The target is the Cu and Ag efflux protein CusF from Gammaproteobacteria.

Target sequence: MVKTSSLAAWGLGLWLAAGTVWAGDAGQALSEGEIRRIDADSQRITLRHGPIENLGMAPMTMRFTLVDGASLEGLAVGDLVRFRAEQRDGAYVVSELQRAD

Starting minibinder: QDFFDYFRGLLEEILEELEGRGYDYHSDDFIETIREAAEFSNSRQDLEAFVQNFEEMLEDEDDPELVEIMREFIEALRRLLRAA

Modelled complex:
Amino acid sequence: MVKTSSLAAWGLGLWLAAGTVWAGDAGQALSEGEIRRIDADSQRITLRHGPIENLGMAPMTMRFTLVDGASLEGLAVGDLVRFRAEQRDGAYVVSELQRAD
Amino acid sequence: QDFFDYFRGLLEEILEELEGRGYDYHSDDFIETIREAAEFSNSRQDLEAFVQNFEEMLEDEDDPELVEIMREFIEALRRLLRAA
Repeated sequence: MVKTSSLAAWGLGLWLAAGTVWAGDAGQALSEGEIRRIDADSQRITLRHGPIENLGMAPMTMRFTLVDGASLEGLAVGDLVRFRAEQRDGAYVVSELQRAD
Repeated sequence: QDFFDYFRGLLEEILEELEGRGYDYHSDDFIETIREAAEFSNSRQDLEAFVQNFEEMLEDEDDPELVEIMREFIEALRRLLRAA
């Protein structure tokens, strides 16, 4: 079997580093998505998002909890947004959120 | 690799079942999410996020047949994830 962990047969640790790549490289890059649902009472938002590079996550429609002062003000279902997603304590959160004009 | 192929096969199977039942209203997001997962998932984290997210999407679904189908599907996926 070809080494699917790239070129290095040593790569058991390297495929684990895929998460490290997203943490070190794309930590400031914003992701893009479309608002599919807003749950203001619980401060959650459902985004149909493209790739989230800092998490190594593929495109998906997914619900996030807003944290760190990220605001729903001025946003509506159907809006295109740029956002920063993180994983904290096993939960997916959005710490920055802005309309993509 | 075999795990992702098997998981993709399950996703394609549920896509066929939903389409065969004519779901396109609330399932636009469901079908698109399943198609996205089948095409783009490349890690266990993606699959775990998919399953968690799908359960949350079902909380707001009011079509009981769709909810039943998707809960059974999610349970199959969770068993697969635990077995891998």

Every structure and outcome here reflects how a computational model sees the interface, and none was measured in a laboratory.

What happens if the binder takes E to M at position 36 and E to S at position 56?

Prediction: The pair is expected to enhance affinity. E36, on the binder's second helix, forms a salt bridge with target R48 and touches M60. Methionine gives up the charge but lies against R48, P59 and M60, a largely nonpolar surface that plausibly suits its flexible chain. On the third helix, E56 only grazes target R63, whereas S56 hydrogen bonds to it. Either substitution could be responsible, and both pass into the current lead.

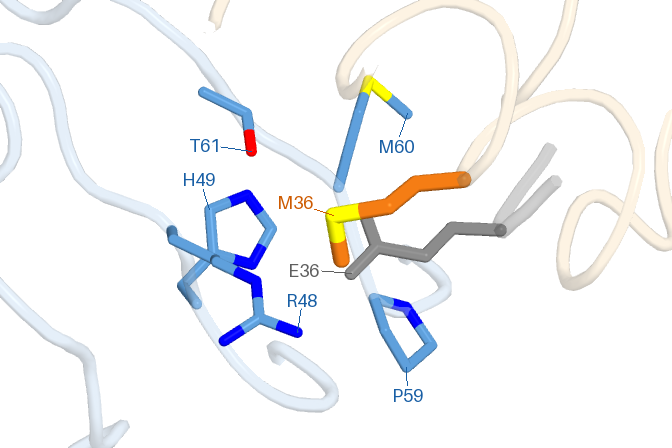
E to M at position 36 near target R48, P59 and M60, with the old side chain gray, the new one orange and target residues blue. Dashes in these pictures mark polar contacts in a single prediction; the text goes by what most predictions agree on, which may be fewer bonds.

How does that lead respond to E to K at position 32, F to L at 40, F to D at 50 and N to G at 53?

Prediction: Predicted affinity falls sharply, and the model cannot place the binder reliably. Lysine would put a positive charge where E32 pairs with target R48. Glycine has no side chain to replace N53's hydrogen bonds to the backbone of target T61 and R63. Both are plausible causes, though the binder's F40, on target P59, and F50, near M60, change too.

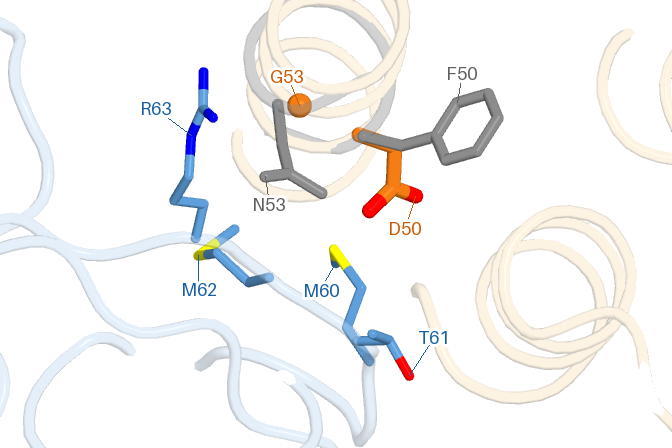
N to G at position 53 and F to D at 50, overlaid on the earlier pose near target M60, T61, M62 and R63.

What about E to R at position 16, A to E at 38, Q to H at 45 and Q to I at 52?

Prediction: The modelled interface improves, and this variant becomes the current lead. Isoleucine at 52 exchanges a hydrogen bond to the backbone of target G90 for packing on Y92, whose ring suits a hydrophobic partner. H45 keeps glutamine's bond to the backbone of target L55, while positions 16 and 38 make no lasting contact. Elsewhere, binder E32 gains target R36 and T61, and D29 switches from R36 to R37. No single substitution can take the credit.

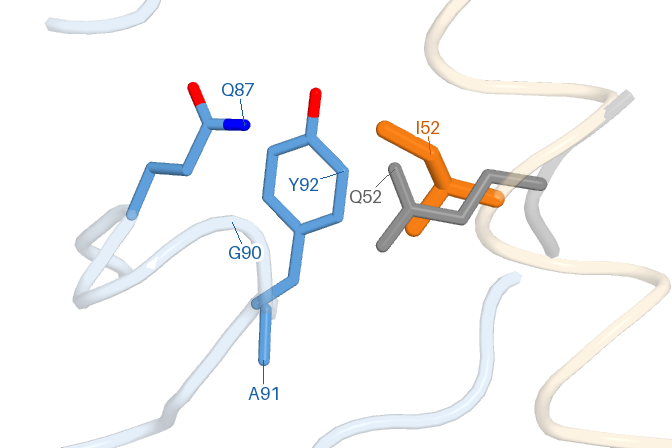
Q to I at position 52 beside target G90 and Y92.

Suppose we make A to F at position 49 and I to L at 52?

Prediction: The calculation strongly disfavors the pair. A49 rests on target Y92, and phenylalanine reaches M57 and M60 as well, but L52 loses its hold on Y92. Hydrogen bonds from binder E32 and T33 to target T61, and from H45 to L55, also vanish. The ring may be too bulky to let its neighbors settle, which would outweigh its added contacts.

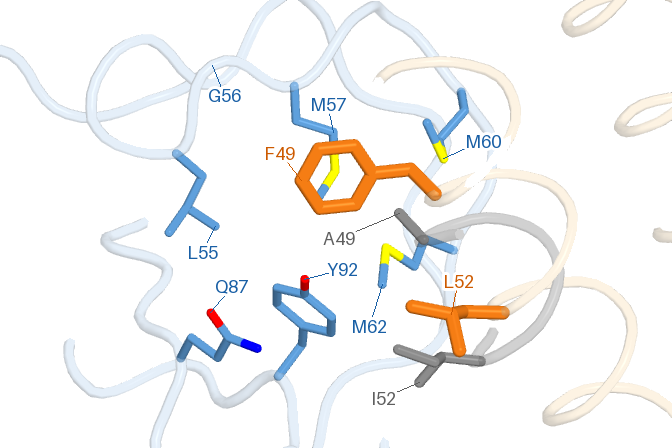
A to F at position 49 and I to L at 52 among target M57, M60 and Y92.

What follows from F to I at position 40, D to N at 46, F to K at 50 and D to S at 60?

Prediction: These substitutions are expected to reduce affinity. The binder shifts, I40 no longer holds target P59, and S60 lacks the charge that paired D60 with target R44 and R63. N46 keeps the bond to the backbone of target A58, and K50 gains M60 and T61. Those additions apparently cannot offset the losses, which extend to salt bridges with target R36 and R37.

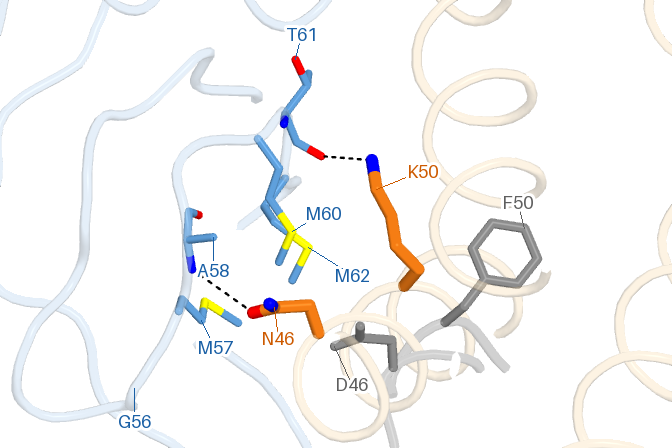
D to N at position 46 and F to K at 50 near target A58, M60 and T61, with the old binder overlaid on the new pose.

Where do T to L at position 33, H to S at 45, N to M at 53 and S to D at 56 take us?

Prediction: The modelled interface deteriorates severely, leaving no dependable pose. All the replaced residues hydrogen bond to the target: T33 to T61, H45 to L55, N53 to T61 and R63, and S56 to R63. Methionine cannot reproduce the donor and acceptor pairing of asparagine's amide, a likely problem, although its share is not isolated.

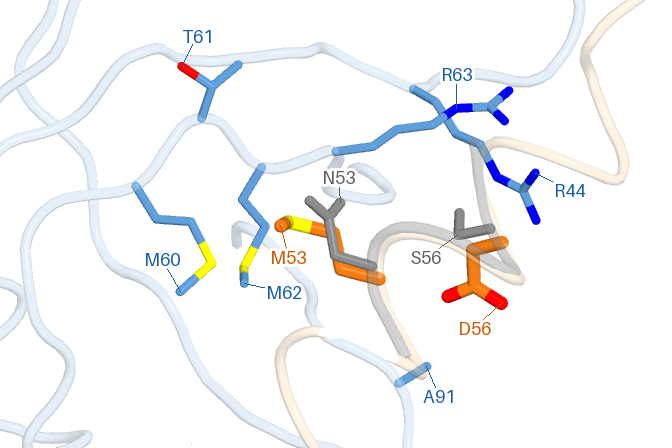
N to M at position 53 and S to D at 56, overlaid on the earlier pose near target T61, M62 and R63.

How does the binder fare with E to D at position 32, M to Q at 36, F to Y at 40 and I to R at 52?

Prediction: The combination is predicted to be strongly deleterious. The shorter D32 keeps target R48 and T61 but loses R36. Q36 hydrogen bonds to target T61 while abandoning R48 and P59, and R52 only skims G90 and Y92. Y40 stays on target P59, but binder D46 loses its bond to A58. New polar bonds seem a poor exchange for the lost packing.

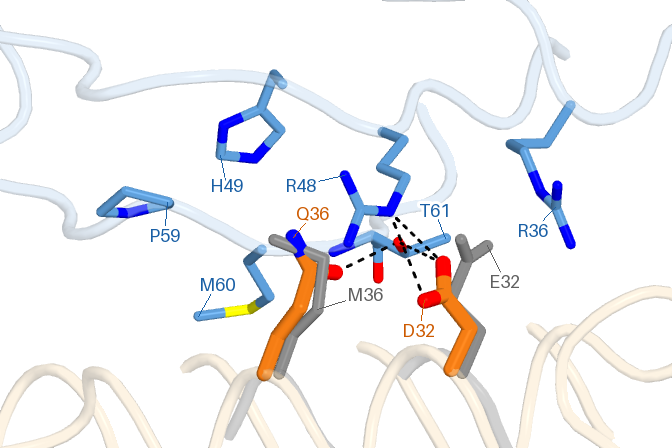
M to Q at position 36 and E to D at 32 near target R36, R48, M60 and T61.

What if we introduce D to Y at position 29, T to Y at 33, I to Y at 52 and N to W at 53?

Prediction: A large drop in affinity is expected, with no trustworthy placement of the binder. The rings replace D29's salt bridge with target R37, I52's fit against Y92, and the small polar groups with which T33 and N53 meet the strand around T61. Crowding is a reasonable guess at the cause.

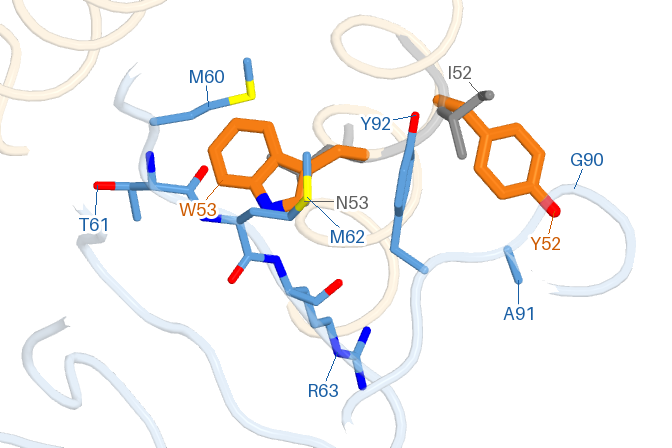
N to W at position 53 and I to Y at 52, overlaid on the earlier pose near target T61, R63 and Y92.

And M to A at position 36, F to M at 40, D to G at 46 and I to S at 52?

Prediction: Predicted affinity falls steeply, and the pose becomes uncertain. Alanine and serine are probably too short to cover target P59, M60 and Y92 as M36 and I52 do. Glycine removes the side chain that bonds to target A58 and may loosen the helix. The effect of binder M40 cannot be separated from these.

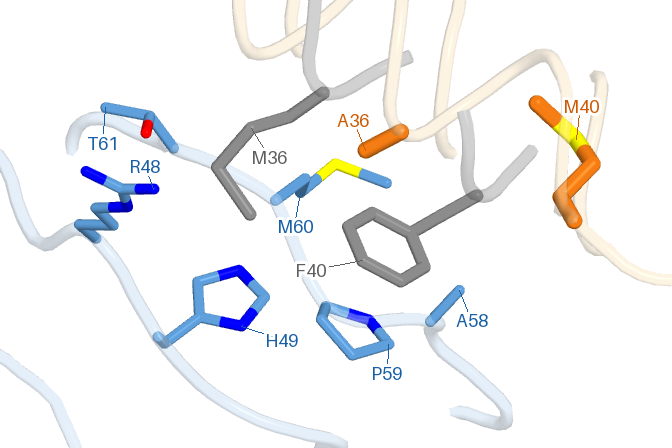
M to A at position 36 and F to M at 40 near target R48, P59 and M60.

What comes of M to Y at position 36, H to W at 45, M to E at 57 and E to D at 59?

Prediction: This variant is heavily disfavored by the calculation, which finds no convincing pose. Rigid, larger rings may not fit where binder M36 meets target P59 and H45 meets L55. Binder M57 packs along target R63, and glutamate offers charge at the expense of nonpolar surface. D59 shortens the acid that reaches target R44.

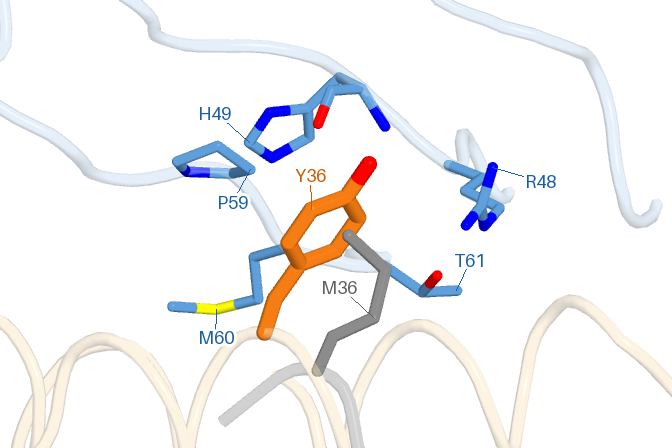
M to Y at position 36, overlaid on the earlier pose near target R48, P59 and M60.

What is the effect of F to Y at position 40 with M to Q at 57?

Prediction: The modelled interface deteriorates markedly. Y40 rests on target P59 as phenylalanine does, but Q57 only brushes T61 and R63, where methionine packs on R63. Binder D29 also loses target R37, and E32 its bond to T61. The contacts point toward position 57, though tyrosine is not cleared, since its other appearance also accompanies a large predicted loss.

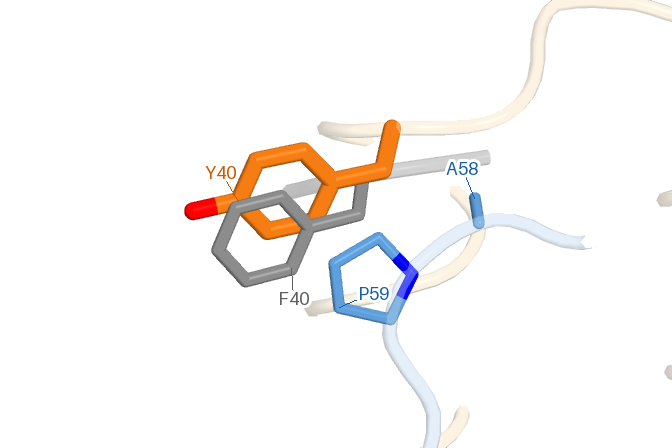
F to Y at position 40 beside target A58 and P59.

How about D to E at position 29 and T to A at 33?

Prediction: Predicted affinity rises, making this the current lead. E29 touches target R37 without the former salt bridge, and A33 touches T61 without threonine's hydrogen bond. Binder S56 gains a bond to target R63. These contacts do not readily explain the gain, although alanine's small size and preference for helices may help.

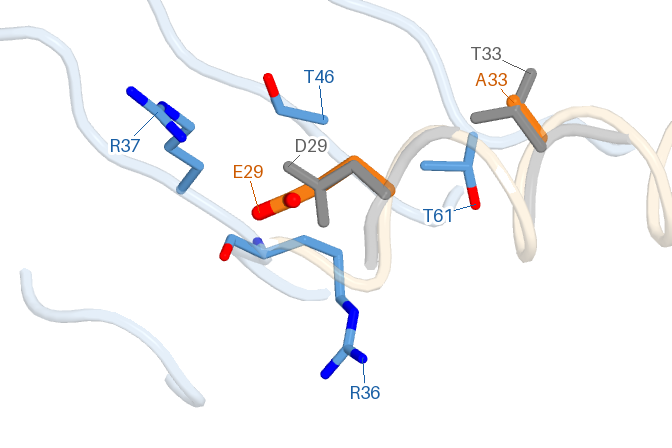
D to E at position 29 and T to A at 33 near target R37 and T61.

What do Y to A at position 6, E to A at 17, E to T at 29 and S to A at 41 bring?

Prediction: The set is predicted to be beneficial and is carried forward as the current lead. Positions 6 and 17, on the first helix, make no stable target contact. T29 only grazes target R37, A41 loses serine's faint touch on A58, and binder E32 packs less on R48. The contacts leave the gain unexplained, but suggest that an acid at 29 is dispensable.

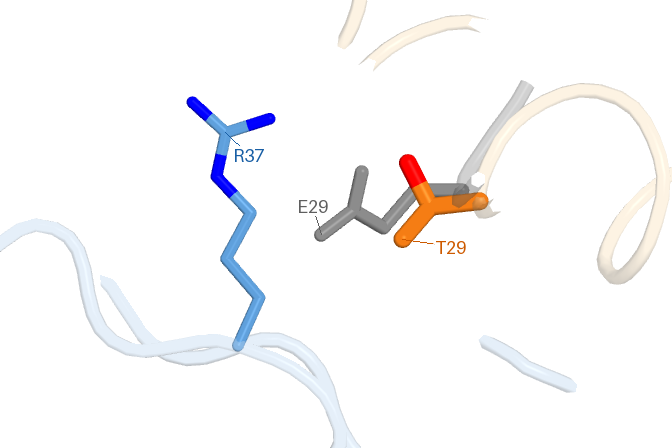
E to T at position 29 near target R37, with the old binder overlaid on the new pose.

What should we expect from Q to S at position 1 and F to N at 40?

Prediction: The pair is predicted to be neutral, so the current lead stays. Position 1 has no lasting target contact. N40 still lies on target P59 and adds a hydrogen bond to its backbone, while binder A49 loses touch with M60. An aromatic ring thus appears optional at 40, perhaps because the new bond compensates.

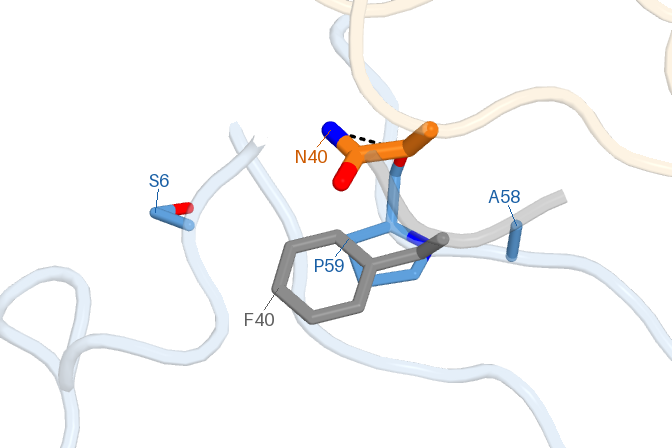
F to N at position 40 beside target A58 and P59.

And from G to A at position 20 with E to R at 39?

Prediction: Predicted affinity is essentially unchanged, and neither substitution is kept. Position 20 does not engage the target. Binder E39 just brushes target L7, and arginine makes no sustained contact, so reversing this peripheral charge seems to matter little.

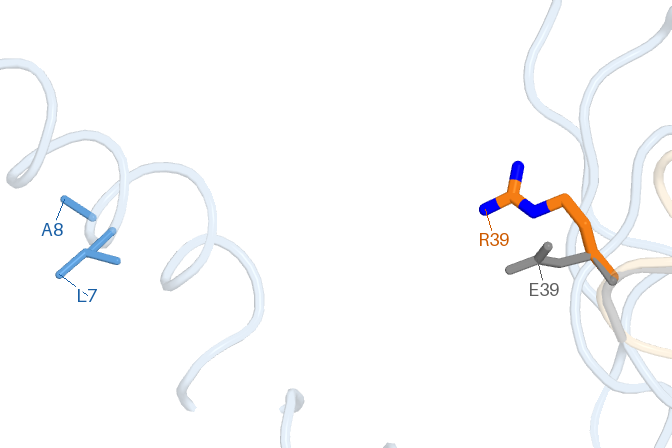
E to R at position 39 near target L7 and A8.

What happens with H to E at position 26, M to W at 36, M to F at 57 and E to D at 65?

Prediction: These are expected to reduce affinity greatly. W36 meets the same target residues as methionine, R48, P59 and M60, and F57 adds T46 to its contact with R63. However, binder D46 loses packing on target A58, and A49 on M60. Positions 26 and 65 make no regular contact. The bulky rings may be propping the surfaces apart.

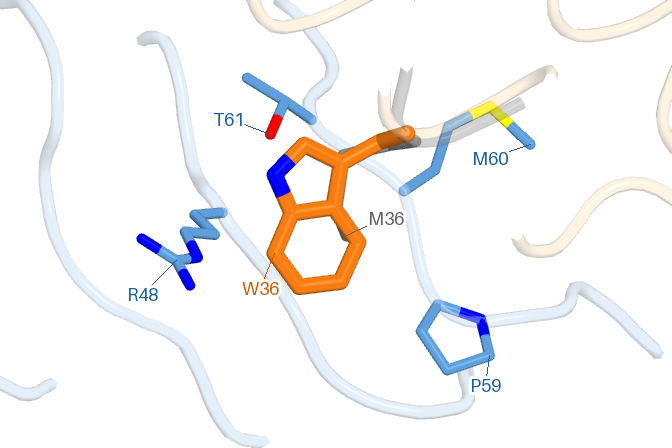
M to W at position 36 against target R48, P59 and M60.

How do H to E at position 26, M to L at 36, F to I at 40 and N to F at 53 play out?

Prediction: The calculation disfavors them by a wide margin and settles on no credible pose. Position 26 has no target contact to lose, while branched side chains at 36 and 40 may fit differently around target P59. Phenylalanine cannot make N53's bonds to the target backbone, and every variant replacing that asparagine has lost its pose, though always with other substitutions present.

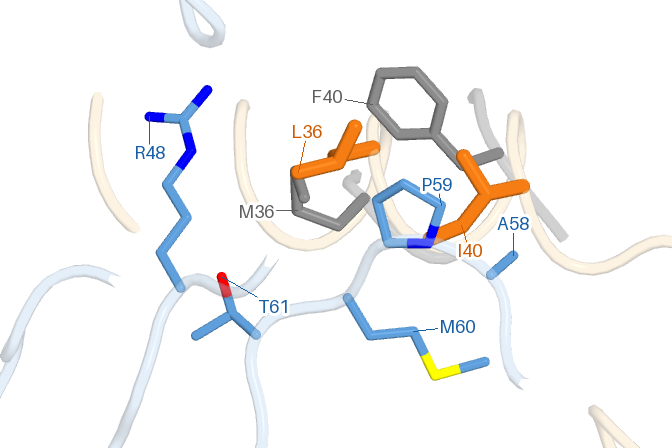
M to L at position 36 and F to I at 40, overlaid on the earlier pose near target R48, P59 and M60.

What about A to T at position 33, M to A at 36, I to R at 52 and M to E at 57?

Prediction: Predicted affinity plunges, and the binder's placement is unreliable. Threonine at 33, beside target T61, was compatible with earlier leads. The likelier trouble is the joint removal of hydrophobic side chains from target P59 and M60, from Y92 and from the stem of R63.

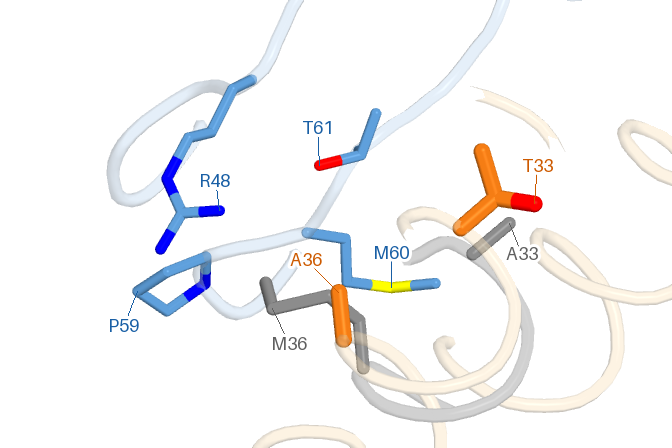
M to A at position 36 and A to T at 33 near target P59, M60 and T61.

What does E to F at position 32 with A to S at 33 do?

Prediction: The pair is predicted to be severely deleterious, with no well-defined pose. E32 forms salt bridges with target R36 and R48 and a hydrogen bond with T61, and phenylalanine can supply none of them. Since A33 only grazes T61 and earlier leads tolerate a hydroxyl there, losing the glutamate is the more probable cause.

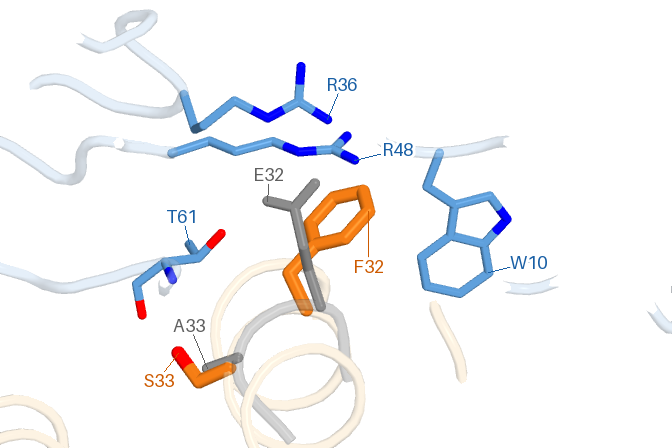
E to F at position 32 and A to S at 33, overlaid on the earlier pose near target R36, R48 and T61.

The best design overall is the current lead, with a confidently modelled interface and a predicted affinity far above the starting design's. It carries A6, R16, A17, T29, A33, M36, E38, A41, H45, I52 and S56.

Final sequence: QDFFDAFRGLLEEILRALEGRGYDYHSDTFIEAIRMAEEFANSRHDLEAFVINFESMLEDEDDPELVEIMREFIEALRRLLRAA

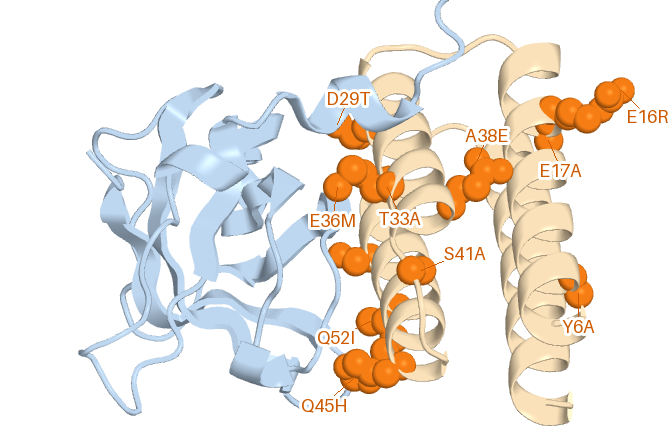
The whole final complex, with the target pale blue, the binder pale orange and side chains that differ from the start as orange spheres.

What, then, do the predictions favor against CusF? Most substitutions come in groups, so these preferences are inferences. The binder's second and third helices carry the interface. Acids answer the target's arginines: E32 meets R36 and R48, E59 meets R44, and D60 meets R44 and R63, despite lying near target D39. Polar side chains anchor the target backbone, with N53 at T61 and R63, H45 at L55 and D46 at A58, while the small S56 also bonds to R63.

Hydrophobic side chains of fitting size complete the surface. The flexible binder M36 covers target R48, P59 and M60, binder M57 lies along R63, I52 sits on Y92, and the small A49 tucks against target M57, M60 and Y92. Position 40 can meet target P59 with phenylalanine or asparagine, and alanine suffices at 33.

The calculations argue against removing the acid at 32 or the amide at 53, against bulky rings at 36, 49, 52 and 57, and against trading the hydrophobic side chains at 36, 52 and 57 for polar or very small ones.